# Tuning a nanobody against a DUF1828 domain-containing protein

The starting design is a nanobody that meets its target, a DUF1828 domain-containing protein, mainly through CDR3 and one framework face. All structures and binding effects here are computed predictions, with no experimental measurements behind them.

Target: MTTGVNIADRVRQAVENTARELVRTERIGESWYINLPLLYPDGSYVTVRVDPTPGGIRVSDDGFAYREAEDLEAPKGSFKRTASAIAEQMGVFVNNHAIFVDSSTDMLERAVHDVAEASWRVADRISQRLLSDDDEALSEALASRLLKVFGPNSVDPNKSTILGASTNEWTLSAVVRLPDRVAVFQAVSDHAASIYKASTAFRDLSELHDPPRLIAVVKDLSAFGPKLSLLVPSKVIQEQQSDSDFRRAAA

Starting nanobody: QVQLQESGGGLVQPGSSLRLSCAASGFTSSNYLMHWVRQAPGKGPEWVSSILVESGKTNYATSVKGRFSISRDNPSKTLYLQMNSLRPEDSAVYYCAAIELIPDGGGYEIKDYRGQGTQVTVSS

Computed backbone of the complex, before any changes:
Amino acid sequence: MTTGVNIADRVRQAVENTARELVRTERIGESWYINLPLLYPDGSYVTVRVDPTPGGIRVSDDGFAYREAEDLEAPKGSFKRTASAIAEQMGVFVNNHAIFVDSSTDMLERAVHDVAEASWRVADRISQRLLSDDDEALSEALASRLLKVFGPNSVDPNKSTILGASTNEWTLSAVVRLPDRVAVFQAVSDHAASIYKASTAFRDLSELHDPPRLIAVVKDLSAFGPKLSLLVPSKVIQEQQSDSDFRRAAA
Amino acid sequence: QVQLQESGGGLVQPGSSLRLSCAASGFTSSNYLMHWVRQAPGKGPEWVSSILVESGKTNYATSVKGRFSISRDNPSKTLYLQMNSLRPEDSAVYYCAAIELIPDGGGYEIKDYRGQGTQVTVSS
């Protein structure tokens, strides 16, 4: 309750509450798990595991970056190659798909930061690599179709860009300019990297003063799991739907 | 108004089987995707399996392929997850979830729902 409380006390309370919510811990047996305010490409929190050892502690990512690579369906060997390079760069170790550091307990904070950052970097680098491969083919097919549906005078050329509310420029599959609105079409595969790109762009675009129509185009809805919900606030349309459906989605 | 209610969890030994159920009601569209998500202690949510209600087409996470089977009884509108050859790493709270596809101007608006979860514990 803020009545009768000065601004300094409300700020202090907000800061303390925020700090408590940014980092969460859970104990399971002799192990502690720490959720950090860092996000893997799938939007899940970077998590480290802390175990006692005879010489102190082990801090590890418990294989979470490896699980991210599996979720992204990265090529065989991608995790090992990427994790080995980052581990050497950051002074952490990799074994049995886990990124880890052994240290004394008084170095716990540094060990947590190092393992969490290394784990995040591995997942991010793999995601960025895969994103580039998926977008080109899907975006070209979609852009070609939209030229037929809306005509060349209404469709921006390939590598269309649009500014979001954050002032970021987003490169999307197609921007369709109609007399009284703009519609953005993004080809989205069922790969996590493709979904995250579309989700992030669409959320930023939806915060514009006069937001465009946001349309995600997918091949097969049944291929998506719960990550499909990340495409809110967009409309979703399947590739096999009629040209009339595409025109109405833009309306 | 949409309600998803899970049941069938429990404590079992490794190698055992369990069958989870989810009673589903209250959808305004006939077009929706149902799925199972699990969350182990200290970990984020992990997708397990999906079924598209209209077609019956199924999909599975690599970690459960060959051991788990998703199905739906259309008359009762009950979703099932048959879990065989259970391992300690399958221990989690299992959530029934749905993505409703609502027709909206040539495409679909997406709404998502999740149940309260049922605990599955696999320990020796």

Residues are numbered sequentially along each chain, not by an antibody scheme. The nanobody's H35, V37, W47 and I99 gather around target P226, while its I110 sits among target L228, L231, V232 and V236. Nearby, CDR3 residue Y108 makes a backbone-to-backbone hydrogen bond with target V236. Each mutant is built on and compared with the parent sequence, meaning the best design so far.

## 1. L101F

L101F scores about level with the parent sequence, which stays in place. Leucine touches target L221, and the larger phenylalanine also reaches L228, but the added nonpolar contact brings no predicted benefit.

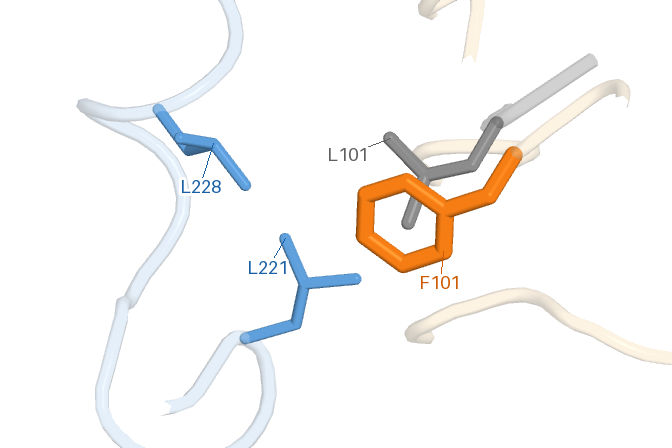
L101F, with the old side chain in gray, the new one in orange, and target L221 and L228 in blue. The close-ups each come from a single predicted structure, whose polar contacts are dashed; the text counts only contacts that most of the models share.

## 2. I110W

I110W scores far below the parent sequence. Isoleucine nestles among target L228, L231, V232 and V236, whereas the mutant cannot be placed reliably. Tryptophan's rigid double ring is probably too bulky for this hydrophobic patch.

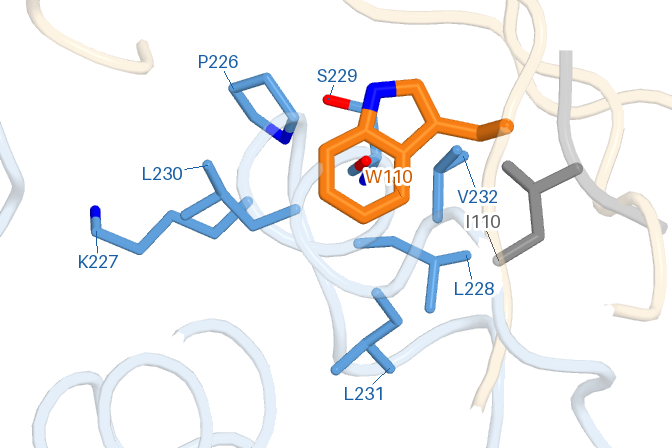
I110W laid onto the earlier design's pose, beside target residues P226 through V232.

## 3. G105A

With G105A, the score is essentially unchanged, and glycine stays. A backbone hydrogen bond to target A249 gives way to one with K235, apparently an even trade.

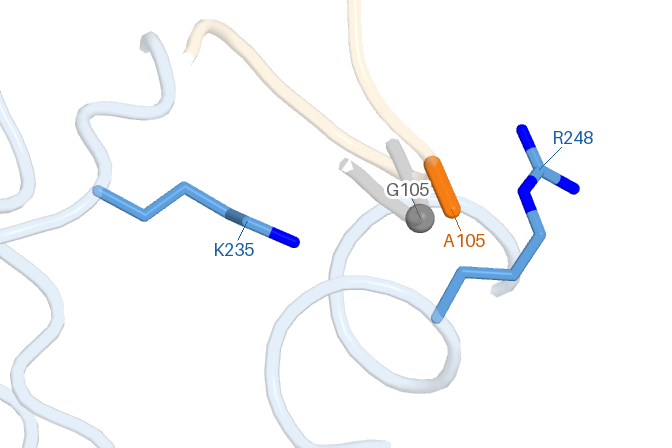
G105A with target K235 and R248.

## 4. D104Y+G107V

D104Y+G107V scores far above the parent sequence and replaces it. Position 104 exchanges a backbone hydrogen bond to target K235 for tyrosine packing against R248. Glycine 107 only grazes the target, while valine lies against its K235, I237 and A249, plausibly burying more surface and stiffening the loop.

Elsewhere, nanobody Y32 gains hydrogen bonds to the target backbone at L221 and F224 and a contact with S222, while nanobody G106 loses its bond to target Q241. This mutant cannot separate the contributions of the two substitutions.

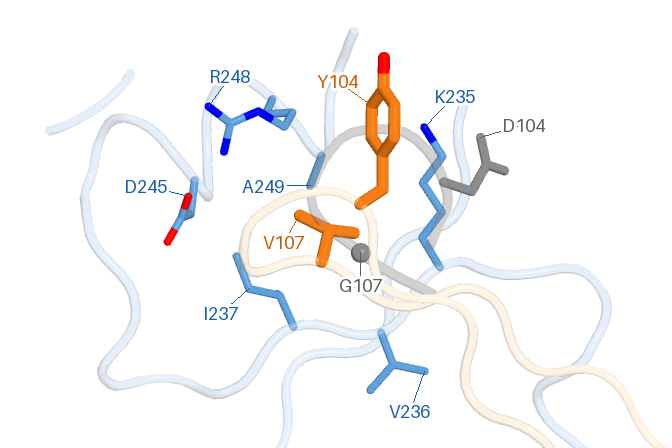
D104Y+G107V with target K235, I237, R248 and A249.

## 5. L33Y+V107R

The L33Y+V107R mutant scores far below the parent sequence. Beforehand, nanobody L33 rests on target G225 and P226, and nanobody V107 on target K235, I237 and A249; afterwards, no dependable binding geometry emerges. Arginine may be repelled by target K235 and R248, or tyrosine may crowd P226.

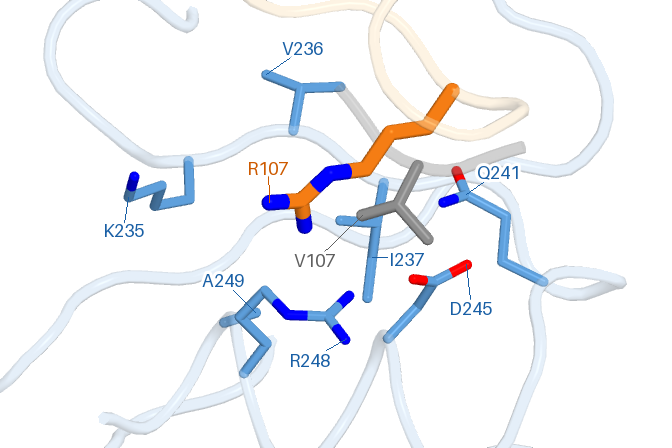
V107R with target K235, I237, R248 and A249.

## 6. Y108L

Y108L drops the score far below that of the parent sequence. Tyrosine leans on target L221 while its backbone pairs with V236, and with leucine the nanobody's placement becomes uncertain. Leucine has the same backbone groups, so the loss probably stems from the side chain.

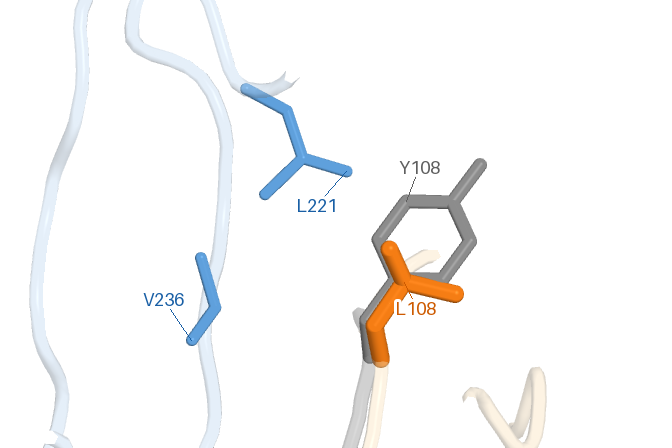
Y108L with target L221 and V236.

## 7. I110L

I110L scores far below the parent sequence. Both isomers contact target L228, L231, V232 and V236, so the local contacts do not explain the drop. However, nanobody Y32 loses its hydrogen bonds and its contact with target S222, suggesting that moving a side-chain branch can shift how the nanobody sits.

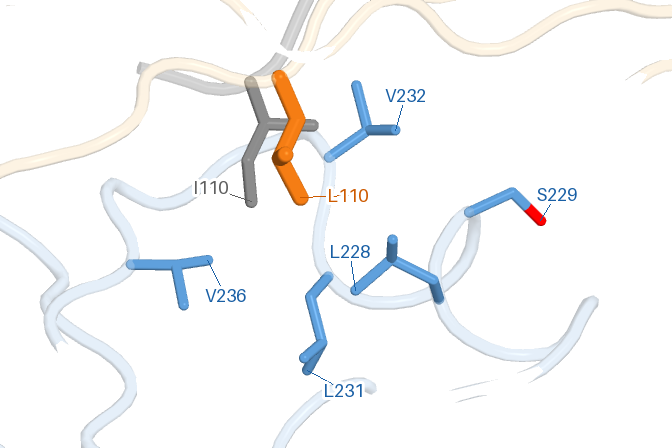
I110L with target L228, L231, V232 and V236.

## 8. Y32F+L33M

Together, Y32F+L33M score below the parent sequence. Tyrosine bonds to the target backbone at L221 and F224 and touches S222 and L228; phenylalanine, lacking the hydroxyl, holds no lasting contact. Methionine at 33 keeps target G225 but loses P226. Either loss could matter.

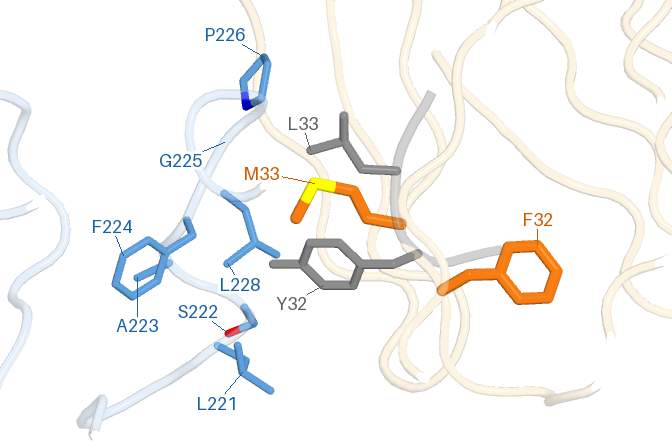
Y32F+L33M with target L221, F224, G225 and P226.

## 9. Y108W

With Y108W, the design scores far below the parent sequence. Tryptophan retains the contact with target L221 and the backbone bond to V236, and adds packing against V236. Nanobody L101 and G106 also gain contacts, but its Y32 lets go of target L221, S222 and F224. Since leucine also fares poorly, position 108 appears to need tyrosine's particular size and shape.

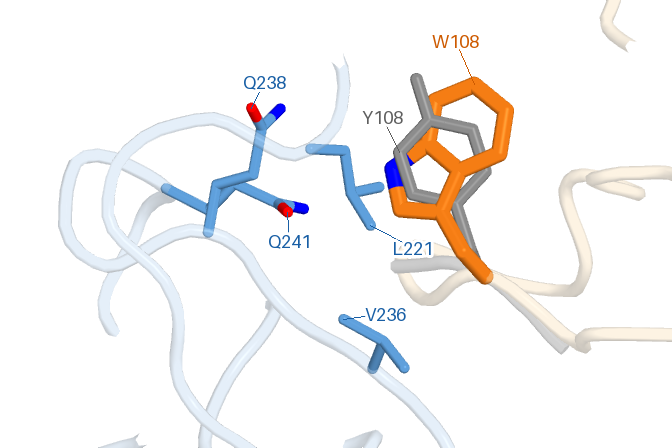
Y108W with target L221, V236, Q238 and Q241.

## 10. Y32M

Y32M scores below the parent sequence. Methionine cannot reproduce tyrosine's hydrogen bonds to target L221 and F224, and it finds no stable partner. Gains elsewhere, including a salt bridge from nanobody K43 to target D62, do not compensate. This single substitution supports a role for the tyrosine itself.

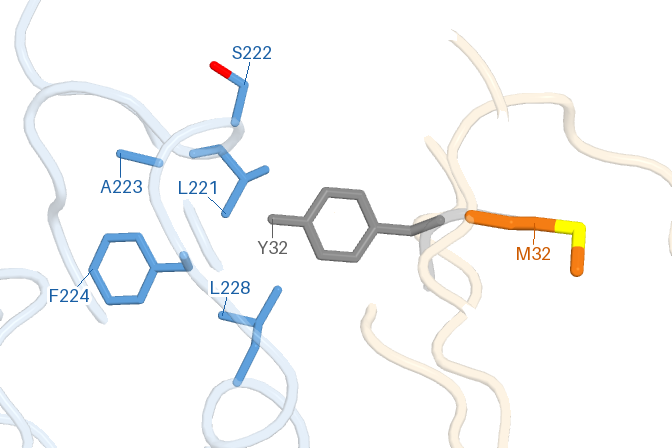
Y32M with target L221, S222, F224 and L228.

## 11. Y32L+G105V

For Y32L+G105V, the score falls far below that of the parent sequence, and the complex cannot be modelled with confidence. Leucine removes the hydrogen-bonding hydroxyl at 32. Nanobody G105 only brushes target R248, but valine there could restrict the loop's backbone, so both substitutions are suspects.

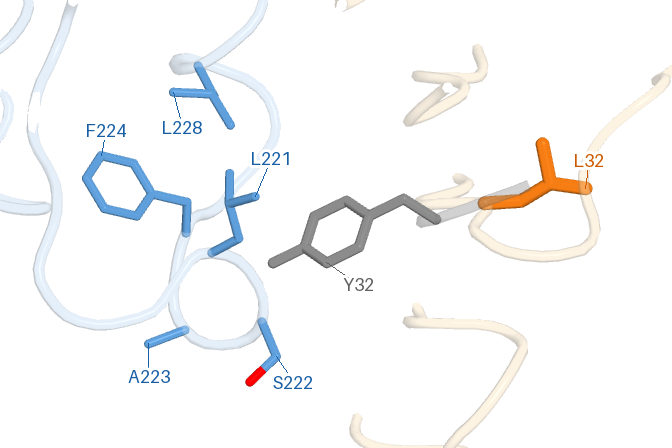
Y32L with target L221, S222, F224 and L228.

## 12. I99D+D112Y

I99D+D112Y scores far below the parent sequence. Isoleucine presses against target P226, L228 and S229, which aspartate hardly reaches, probably because a charge is costly to bury there. Tyrosine at 112 keeps target S229 but loses V232. Nanobody Y32 again loses its hydrogen bonds, and a new salt bridge from nanobody E109 to target K235 does not rescue the mutant.

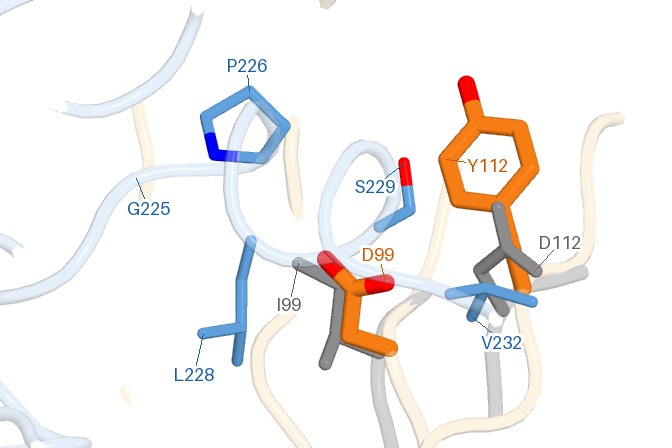
I99D+D112Y with target P226, L228, S229 and V232.

## 13. N31L+Y104D

N31L+Y104D scores above the parent sequence, and both substitutions are carried forward. The restored aspartate at 104 replaces tyrosine's packing against target R248 with a salt bridge, a natural match for arginine. Position 31 has no persistent target contact before or after, though an indirect effect remains possible.

Nanobody K43, S50 and L101 also pick up target F64, P226 and L228, respectively, while nanobody Y32 releases target S222. The salt bridge is a plausible cause of the gain, but it is not tested alone.

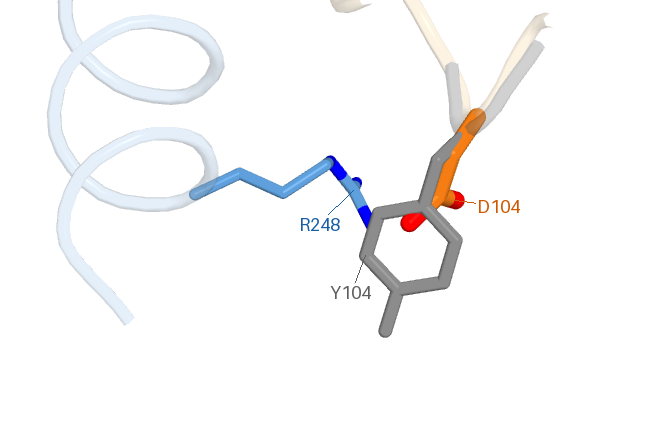
Y104D with target R248.

## 14. I99D+V107G

The I99D+V107G mutant scores far below the parent sequence and has no trustworthy docked arrangement. Aspartate puts a charge where isoleucine meets target P226 and L228. Glycine removes the side chain that now touches target K235, I237, D245, R248 and A249. Both plausibly cost packing, in unknown shares.

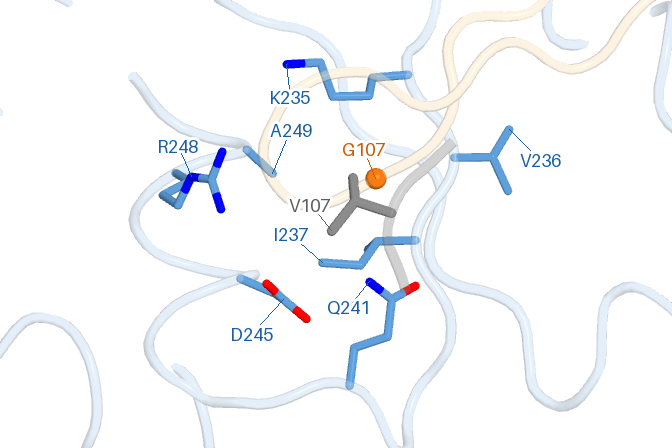
V107G with target K235, I237, D245, R248 and A249.

## 15. L52F

L52F lifts the score above that of the parent sequence and is kept. In CDR2, leucine merely skims target F224, whereas phenylalanine settles against it. The larger ring probably fills space that leucine leaves open.

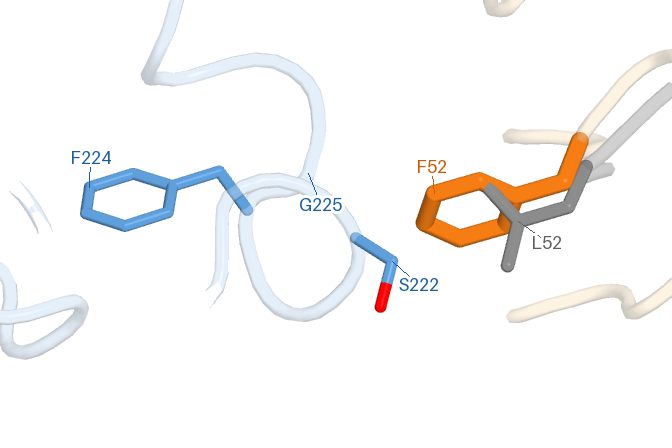
L52F with target S222, F224 and G225.

## 16. I99N

I99N scores far below the parent sequence. Asparagine trades packing against target P226, L228 and S229 for a hydrogen bond to S229. Nanobody D112 also bonds to that serine, while nanobody V107 loses target R248. As with the aspartate mutants, a polar group seems a poor replacement for hydrophobic contact here.

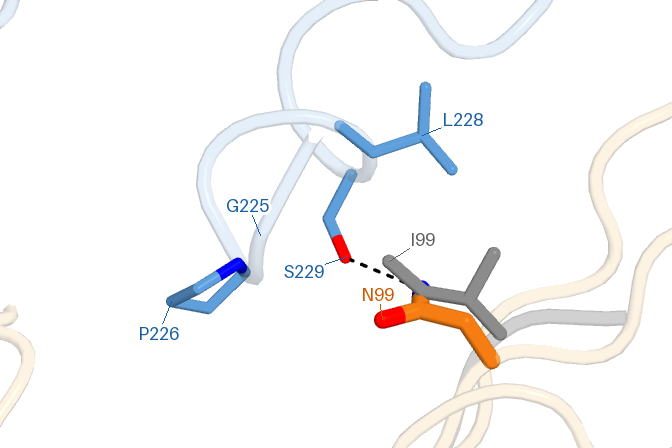
I99N with target P226, L228 and S229.

## 17. Y32V+I110H

Y32V+I110H scores far below the parent sequence, with no convincing position on the target. Valine cannot make tyrosine's hydrogen bonds to target L221 and F224, and histidine brings a polar ring to the patch of target L228, L231, V232 and V236. Either could be responsible.

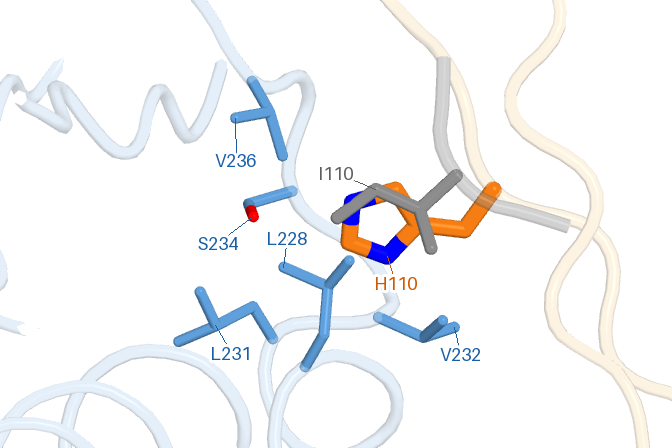
I110H with target L228, L231, V232 and V236.

## The final design

The best design is mutant 15, which scores far above the start and has a confidently predicted interface. It carries N31L+L52F+G107V, with position 104 back at its original aspartate.

Final nanobody: QVQLQESGGGLVQPGSSLRLSCAASGFTSSLYLMHWVRQAPGKGPEWVSSIFVESGKTNYATSVKGRFSISRDNPSKTLYLQMNSLRPEDSAVYYCAAIELIPDGGVYEIKDYRGQGTQVTVSS

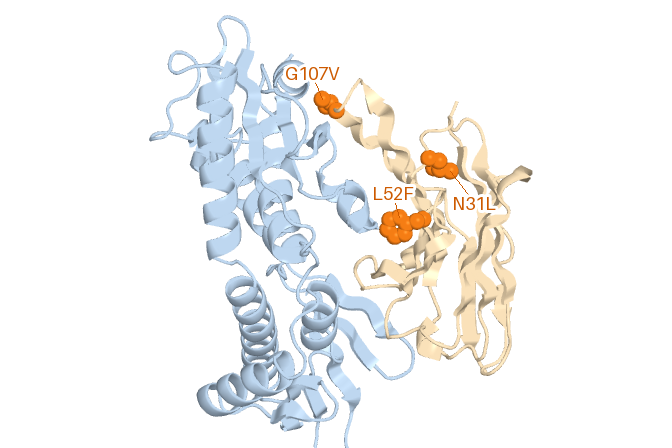
The final complex, with the target in pale blue, the nanobody in pale orange, and side chains that differ from the start as orange spheres.

## What this target wants from a binder

The predictions favor closely fitted hydrophobic contact along the target from L221 to I237. In the nanobody, that means a nonpolar side chain such as isoleucine at 99, isoleucine specifically at 110, and tyrosine at 108, where the backbone pairs with target V236. They also favor tyrosine at 32, bonding to the target backbone, and phenylalanine at 52, against target F224. A compact valine at 107 and an aspartate at 104 facing target R248 belong to the best design, although neither is tested alone.

The predictions argue against polar residues at 99, removing tyrosine at 32, and resizing or reshaping the side chains at 108 and 110. Extra contacts are not enough, since several mutants gain them and still score lower, often while losing the hydrogen bonds of nanobody Y32.